# Mutations in a minibinder against a Bacillales methyltransferase

Target methyltransferase sequence: MIRSDLGICIGSTHALGGLDTTLQAMKRLVNKNGYILIGEGYWKQRPCSEYLQALGGAAESDLKSHAENVIVAEELGMIPLWSYVANEDDWDDYEWLYSSSIENYCHENPDDPDCDAMLARIRSWRRTYLRWGRDTLGFGLYLFRNS

Starting binder sequence: VRIKGPLKLKNAKGNTFTIDVDVESDDDELNEETVIKLYKQLKKKQKELVKKAKSLDELKSLMGIDDDDDDSFLDRIGFFNVRNFIRLDR

Folding the sequences together gives this model.
């Protein structure tokens, strides 16, 4: 069986069936003593119902806490080595890059028929982020050693 | 240890990207420092891809957005929705 020295899944565990499923796959696919880098959302605090609805009908169970993201990996036998959580400047840098990129593109290309819909989507996301997300939604990077 | 070359990365929506990386540390084996450097370089280079984008379709692809309204908010909270498995020289 061919294994890897490093598995990376940043912001994509839901495509693999969730954090637990992703970590179980990493355990099989990464060499013993290899590294696993996970980027995963977490709740800084319990999300209110209005925020969950603004997110398109999200559920509190969609994300764990920062501590729970680490504990899941420990329960699978992985060793946590390092973590980093996005601060408000990291979040603003990320969110404003995408928002302004769409705003600027549509300013320069007002005749693109997709712009009205795309602007509505990023403006709704931006408002939701400013109103609730900065205080509620976190993003963590987690480095584990596979055992 | 050095990680160099094009990495073919995939976001949660299945879009693929190629990012050229070049990171190294003094140790003979992969270590925490090298992985953290790789992450920082991936983050920086994905931002450059967004800044260079010349079409709305390219921006949508980089953001993990399709034309359906069924997108999960989880597609939008990843900093640069990548997944990859890297094998180093043995």
């Amino acid at each position: 069986m061919i294994r890897s020295d490093l598995g990376i899944c940043i912001g994509s565990t839901h495509a693999l069936g969730g954090l637990d499923t992703t970590l179980q796959a990493m355990k099989r696919l990464v060499n013993k003593n290899g590294y696993i880098l996970i980027g995963e959302g977490y709740w800084k605090q319990r999300p209110c119902s209005e925020y969950l609805q603004a997110l398109g009908g999200a559920a509190e169970s969609d994300l764990k806490s920062h501590a729970e993201n680490v504990i899941v990996a420990e329960e699978l036998g992985m060793i946590p080595l390092w973590s980093y959580v996005a601060n408000e400047d990291d979040w603003d840098d990320y969110e404003w890059l995408y928002s302004s990129s769409i705003e600027n593109y549509c300013h320069e290309n007002p005749d693109d028929p997709d712009c009205d819909a795309m602007l509505a989507r990023i403006r709704s996301w931006r408002r939701t982020y400013l109103r609730w997300g900065r205080d509620t939604l976190g993003f963590g990077l987690y480095l584990f050693r596979n055992s | 240890v050095r990680i160099k070359g094009p990495l073919k990365l995939k976001n949660a929506k299945g879009n693929t990207f190629t990012i050229d990386v070049d990171v190294e540390s003094d140790d003979d084996e992969l270590n925490e420092e090298t992985v953290i450097k790789l992450y920082k370089q991936l983050k920086k280079k994905q931002k450059e891809l967004v800044k260079k984008a010349k079409s709305l379709d390219e921006l949508k692809s980089l953001m993990g957005i399709d034309d359906d309204d069924d997108d999960s908010f989880l597609d939008r909270i990843g900093f640069f929705n990548v997944r990859n498995f890297i094998r180093l020289d043995r």

The 90-residue binder pairs its strand 4 with the target strand running from D5 to I10. Binder helix 1 lies across neighboring target strands and reaches target D90 to L97. Helix 2 meets the target face bearing Y98, Y105 and M118, while helix 3 sits near target W43, L63 and W125.

All structures and outcomes here are computed, and none comes from an assay. Mutations are always in the binder, and each design is compared with the reference, the best design so far.

Design 1. The F80L and N84V variant is predicted to bind better. Binder loop residue 80 goes from grazing target I10 to packing against it. On strand 4, V84 keeps the backbone pairing with target I8 and adds side-chain contact. Both plausibly improve nonpolar fit, though their effects cannot be separated. This becomes the reference.

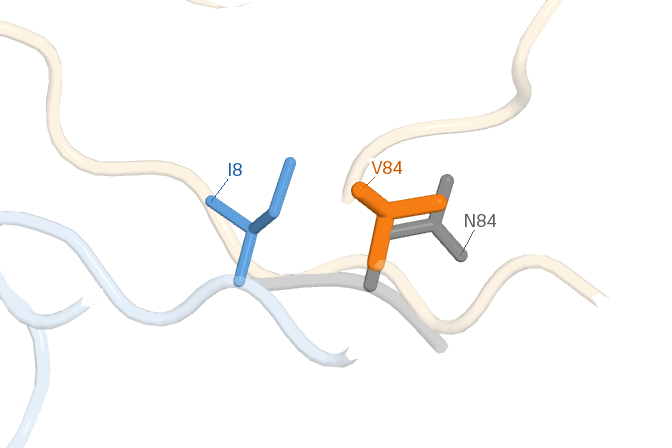
N84V beside target I8, with the old side chain gray, the new one orange and target residues blue. Each close-up shows one of several predicted models, with close polar atoms joined by dashes; only those that persist from model to model count as bonds in the text.

Design 2. The prediction for F73W, V82I and I86V is improved binding. In helix 3, W73 stays against target W43, L55, A58, D62 and L63, trades target W125 for L137, and hydrogen-bonds to D62, which phenylalanine's ring cannot do. The two strand mutations keep their contacts. The tryptophan is a plausible cause but is not isolated. All three carry forward into the new reference.

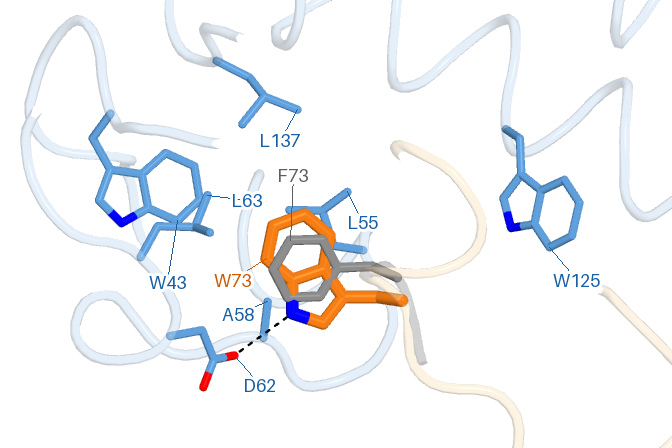
F73W with target W43, L55, A58, D62, L63, W125 and L137.

Design 3. If you make L74K and F79M, predicted binding stays put. In helix 3, K74 gives up target L63 for a salt bridge to target D62, while binder W73 loses its hydrogen bond there. In the following loop, M79 loses target A86 but still meets D90, W91, Y94 and F139, so a flexible nonpolar chain seems adequate. Neither is kept.

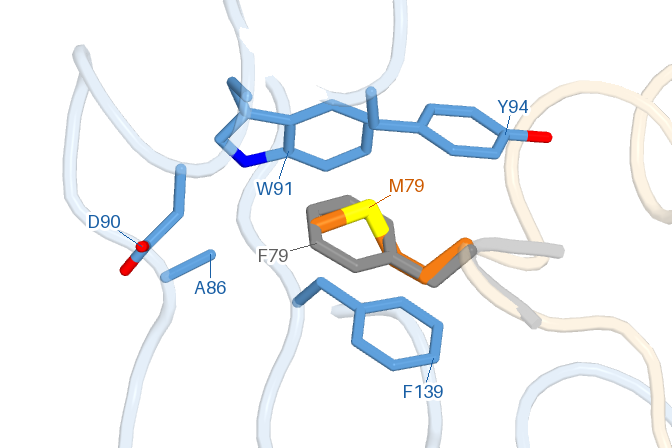
F79M with target A86, D90, W91, Y94 and F139.

Design 4. The modeled complex suggests that M63Q with R87K leaves binding about the same. Q63 in helix 2 still lies against target Y98, and K87, just past strand 4, against target I2. Both retain a long side chain, which may be all these contacts need. The reference stands.

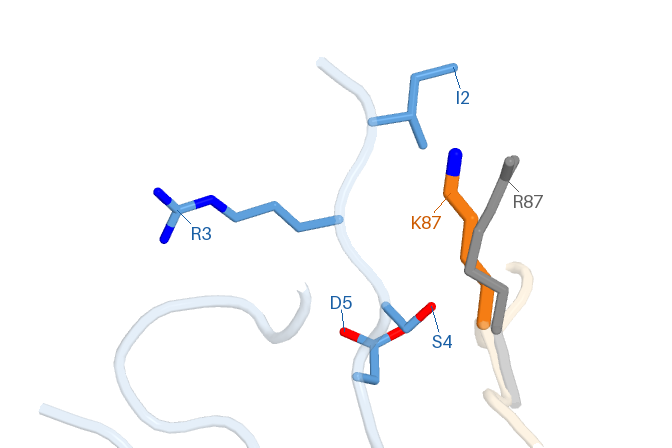
R87K with target I2, R3, S4 and D5.

Design 5. Combining M63Q and F79M does not appreciably alter predicted affinity. Binder Q63 now hydrogen-bonds to target S101, M79 again loses only target A86, and W73 loses its bond to target D62. The new polar contact brings no net gain, and neither mutation is kept.

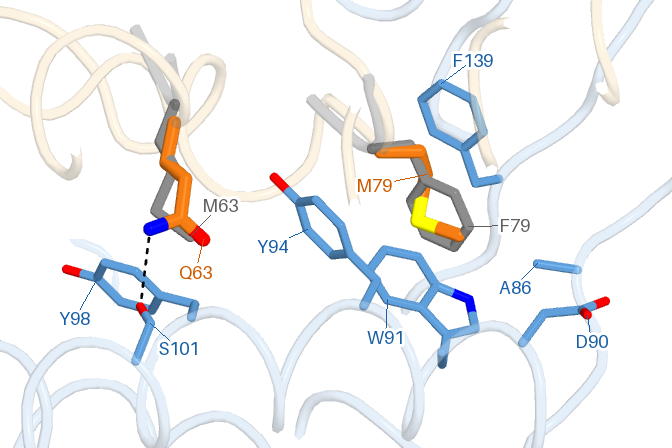
F79M and M63Q with target A86, D90, W91, Y94, Y98, S101 and F139.

Design 6. In the prediction, V35A with I82R appears to compromise binding. Binder V35 in helix 1 touches target L6, Y35, L37 and L143, whereas alanine reaches only L143. R82 keeps its strand pairing but loses side-chain contact with target I10 and a backbone bond to target S12. Either loss of nonpolar contact could be responsible, and both mutations are dropped.

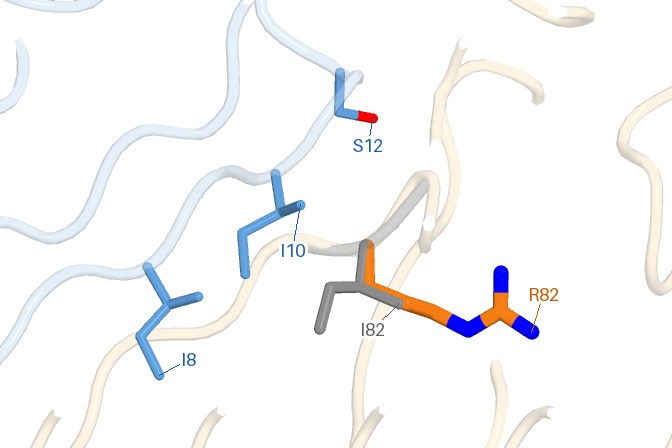
I82R with target I8, I10 and S12.

Design 7. For the N31D and R76Q variant, the computed effect is inconsequential. Binder loop residue 31 only brushes target Y35 in either form. Q76 in helix 3 preserves the backbone bond to target Y94 and the contact with target W125, neither of which requires a positive charge. The reference is unchanged.

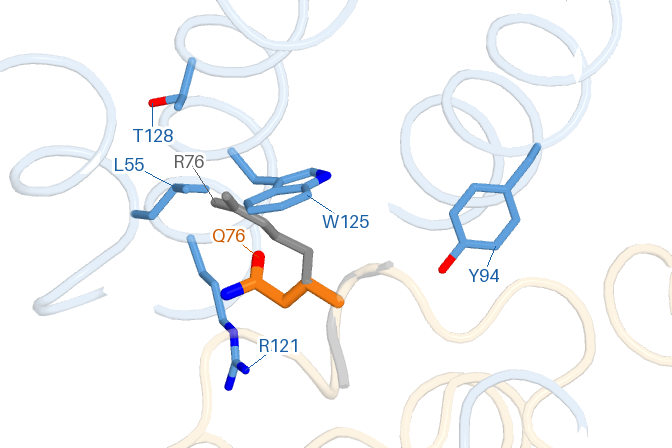
R76Q with target L55, Y94, R121, W125 and T128.

Design 8. The prediction for L30N and F79K is impaired binding. Binder loop residue L30 rests on target D5 and Y35, but asparagine finds no stable partner. K79 bonds to the backbone of target D90 and keeps Y94 and F139, while losing A86 and W91. Since methionine is tolerated here, charge in an aromatic patch is a plausible problem, although L30N could also explain the decline. Both are dropped.

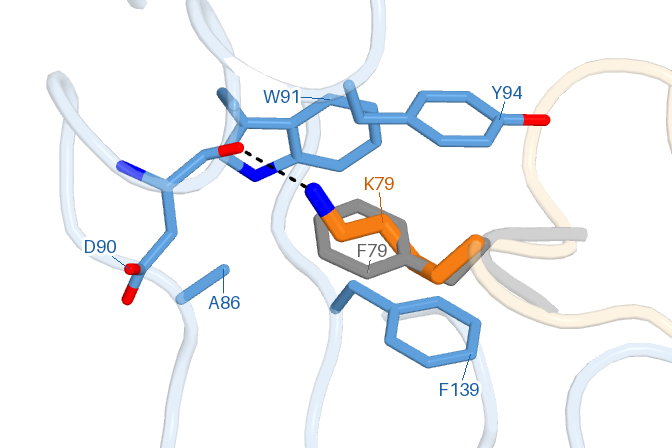
F79K with target A86, D90, W91, Y94 and F139.

Design 9. If you make V84D and L88R, predicted binding goes down sharply. Binder D84 still pairs with the backbone of target I8 but loses side-chain contact, probably leaving a charge poorly solvated beside a nonpolar residue. R88, near the binder's tail, loses leucine's backbone bond and most of its contact with target D5, despite the opposite charges. Either may contribute, and neither is kept.

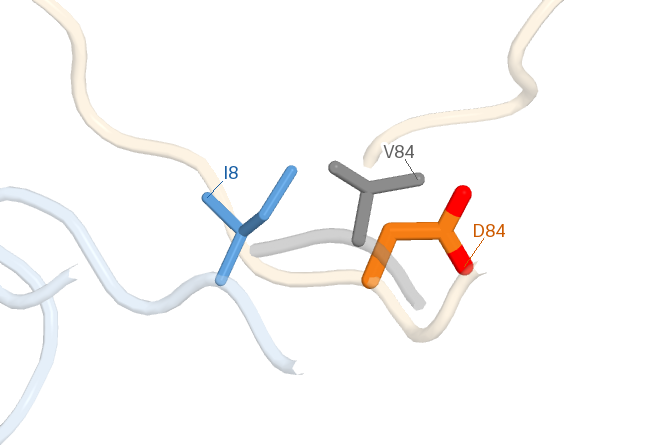
V84D beside target I8.

Design 10. The modeled complex suggests little change in binding with I36L and L59I. L36 in helix 1 still meets target W82. In helix 2, I59 keeps target S101 and exchanges Y105 for Y98 and I102. These surfaces seem to accept either isomer, and the reference stands.

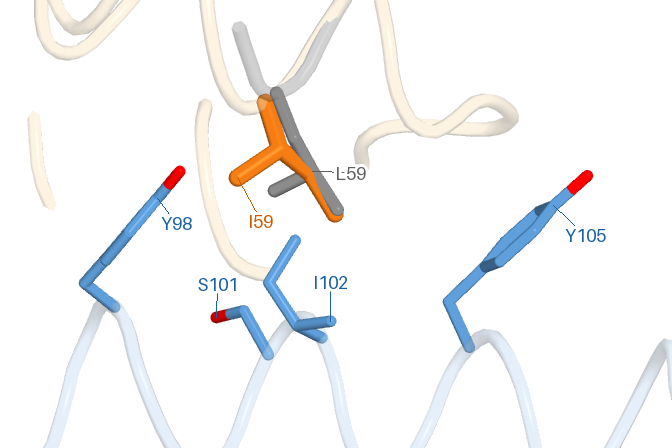
L59I with target Y98, S101, I102 and Y105.

Design 11. E32R with K54M leaves predicted affinity essentially unaltered. Binder residue 32 in helix 1 keeps target L143 and shifts from target L81 to W82. Neither form makes a salt bridge, which may explain why charge reversal is tolerated. Binder loop residue 54 only skims target Y105 before and after. Neither mutation is kept.

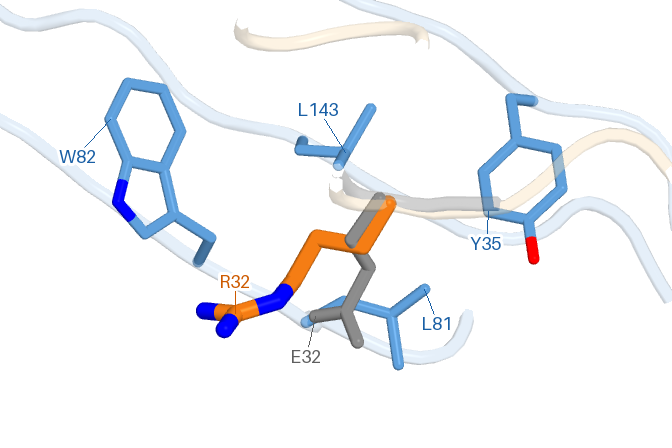
E32R with target Y35, L81, W82 and L143.

Design 12. As modeled, V35Y, V50Y and L56P together appear to weaken binding. Tyrosine at binder position 35 loses target L37, and nearby binder L30 loses its contacts, perhaps through crowding. Binder Y50 in helix 1 still meets target L97. P56 keeps target I102, Y105 and M118, loses D114, and may disturb helix 2. No single cause is established, and all three are dropped.

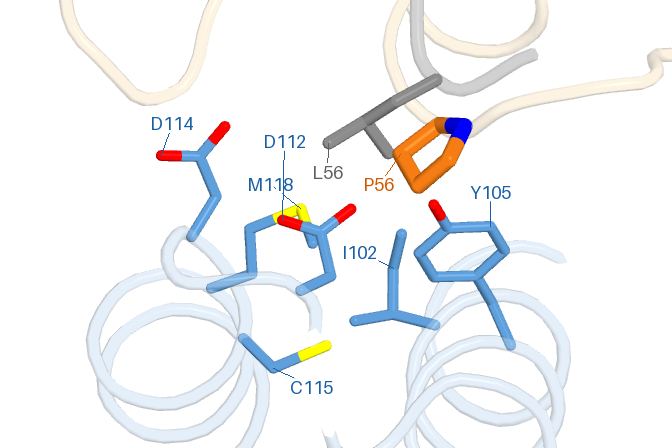
L56P with target I102, Y105, D112, D114, C115 and M118.

Design 13. The Y39V and N81Y variant is predicted to bind far worse. In helix 1, Y39 spans target I10, L37 and L141, whereas valine reaches only L141. On strand 4, Y81 keeps its backbone pairing but trades a hydrogen bond to target S12 for bonding and packing with target Y94. A gap at 39, added bulk at 81, or both could explain the drop. The reference stands.

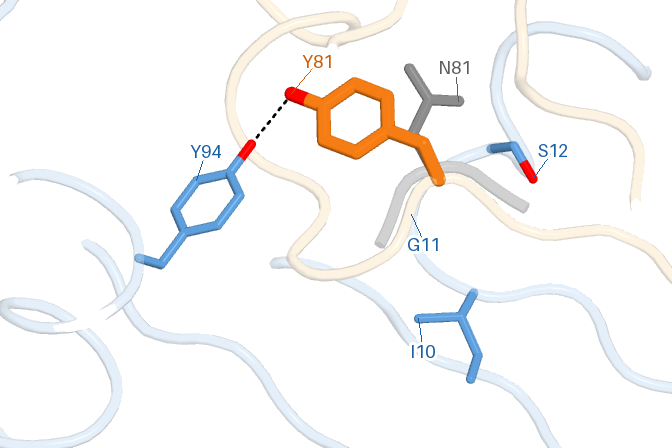
N81Y with target I10, G11, S12 and Y94.

Design 14. The prediction for V50I and V86I is essentially unaltered binding. Binder I50 still meets target L97, and I86 keeps the backbone pairing with target D5 and L6 and the side-chain contact with L6. Restoring isoleucine at no evident cost suggests that I86V contributes little to design 2. Neither mutation is kept.

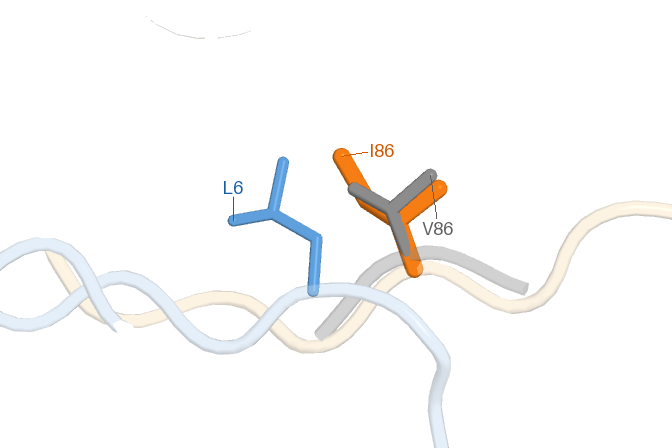
V86I beside target L6.

Design 15. If you make Y39F, V50I and L74K, predicted binding holds steady. Binder F39 retains target I10, L37 and L141, suggesting that the hydroxyl is dispensable. Binder I50 stays on target L97. K74 again forms a salt bridge with target D62 as binder W73 loses its bond there, possibly an even trade. The reference is unchanged.

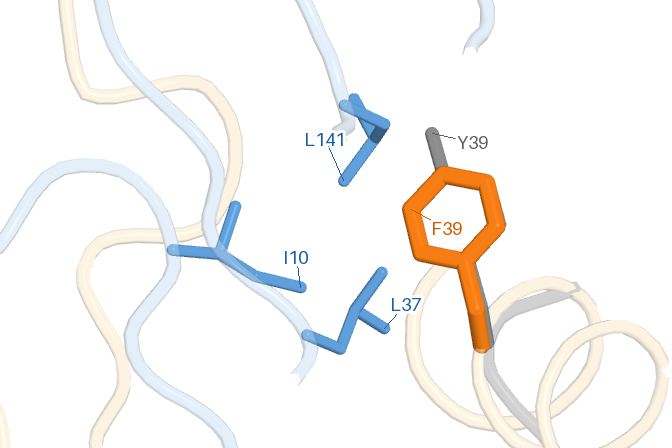
Y39F with target I10, L37 and L141.

Design 16. The modeled complex suggests that K47Q with V84A makes little difference to binding. Q47 in helix 1 gives up the salt bridge to target D93 but stays against L97. Binder A84 keeps both backbone and side-chain contact with target I8. Alongside design 9, this suggests that avoiding negative charge at 84 matters more than size. Neither is kept.

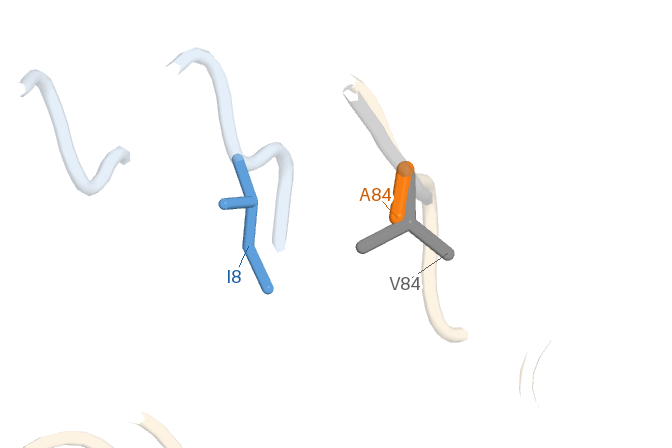
V84A beside target I8.

Design 17. K51Q with L74K leaves predicted affinity about where it is. Q51 in helix 1 nearly loses touch with target L97, apparently a minor contact. Binder K74 keeps target H14 and again swaps L63 for the D62 salt bridge, while binder W73 loses that hydrogen bond and its contact with target W43. The reference stands.

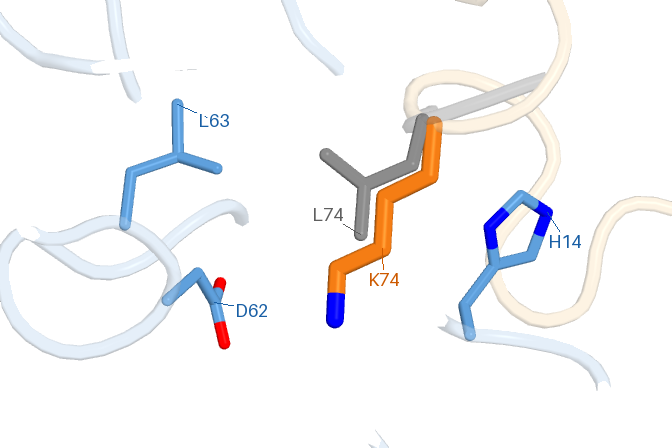
L74K with target H14, D62 and L63.

The best overall is design 2, which carries F73W, F80L, V82I, N84V and I86V. It is predicted to bind better than the start, and its interface is modeled with confidence.

Final binder sequence: VRIKGPLKLKNAKGNTFTIDVDVESDDDELNEETVIKLYKQLKKKQKELVKKAKSLDELKSLMGIDDDDDDSWLDRIGFLNIRVFVRLDR

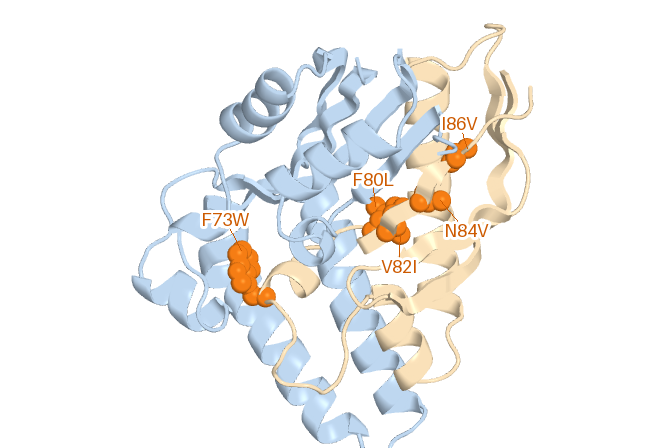
The whole final complex, with the target pale blue, the binder pale orange and side chains that differ from the start as orange spheres.

The predictions favor a paired strand supported by nonpolar contacts, although every design combines mutations, so individual preferences remain inferences. Along target L6, I8 and I10, they favor leucine at binder 80, isoleucine at 82, valine or alanine at 84, and valine or isoleucine at 86. Binder N81 and L88 are worth retaining for their bonds to target S12 and D5.

Over the target's strands, the favored binder residues are L30, V35 and an aromatic ring at 39. Among its helices, they are L56, W73, and phenylalanine or methionine at 79. Binder positions 32, 47, 51, 54 and 76 tolerate changes in charge, and the extra salt bridge from 74 brings no predicted gain.

The predictions argue most strongly against V84D with L88R and Y39V with N81Y. They also caution against positive charge at binder 79 or 82, asparagine at 30, a much smaller or larger residue at 35, and the combination that puts tyrosine at 50 and proline at 56.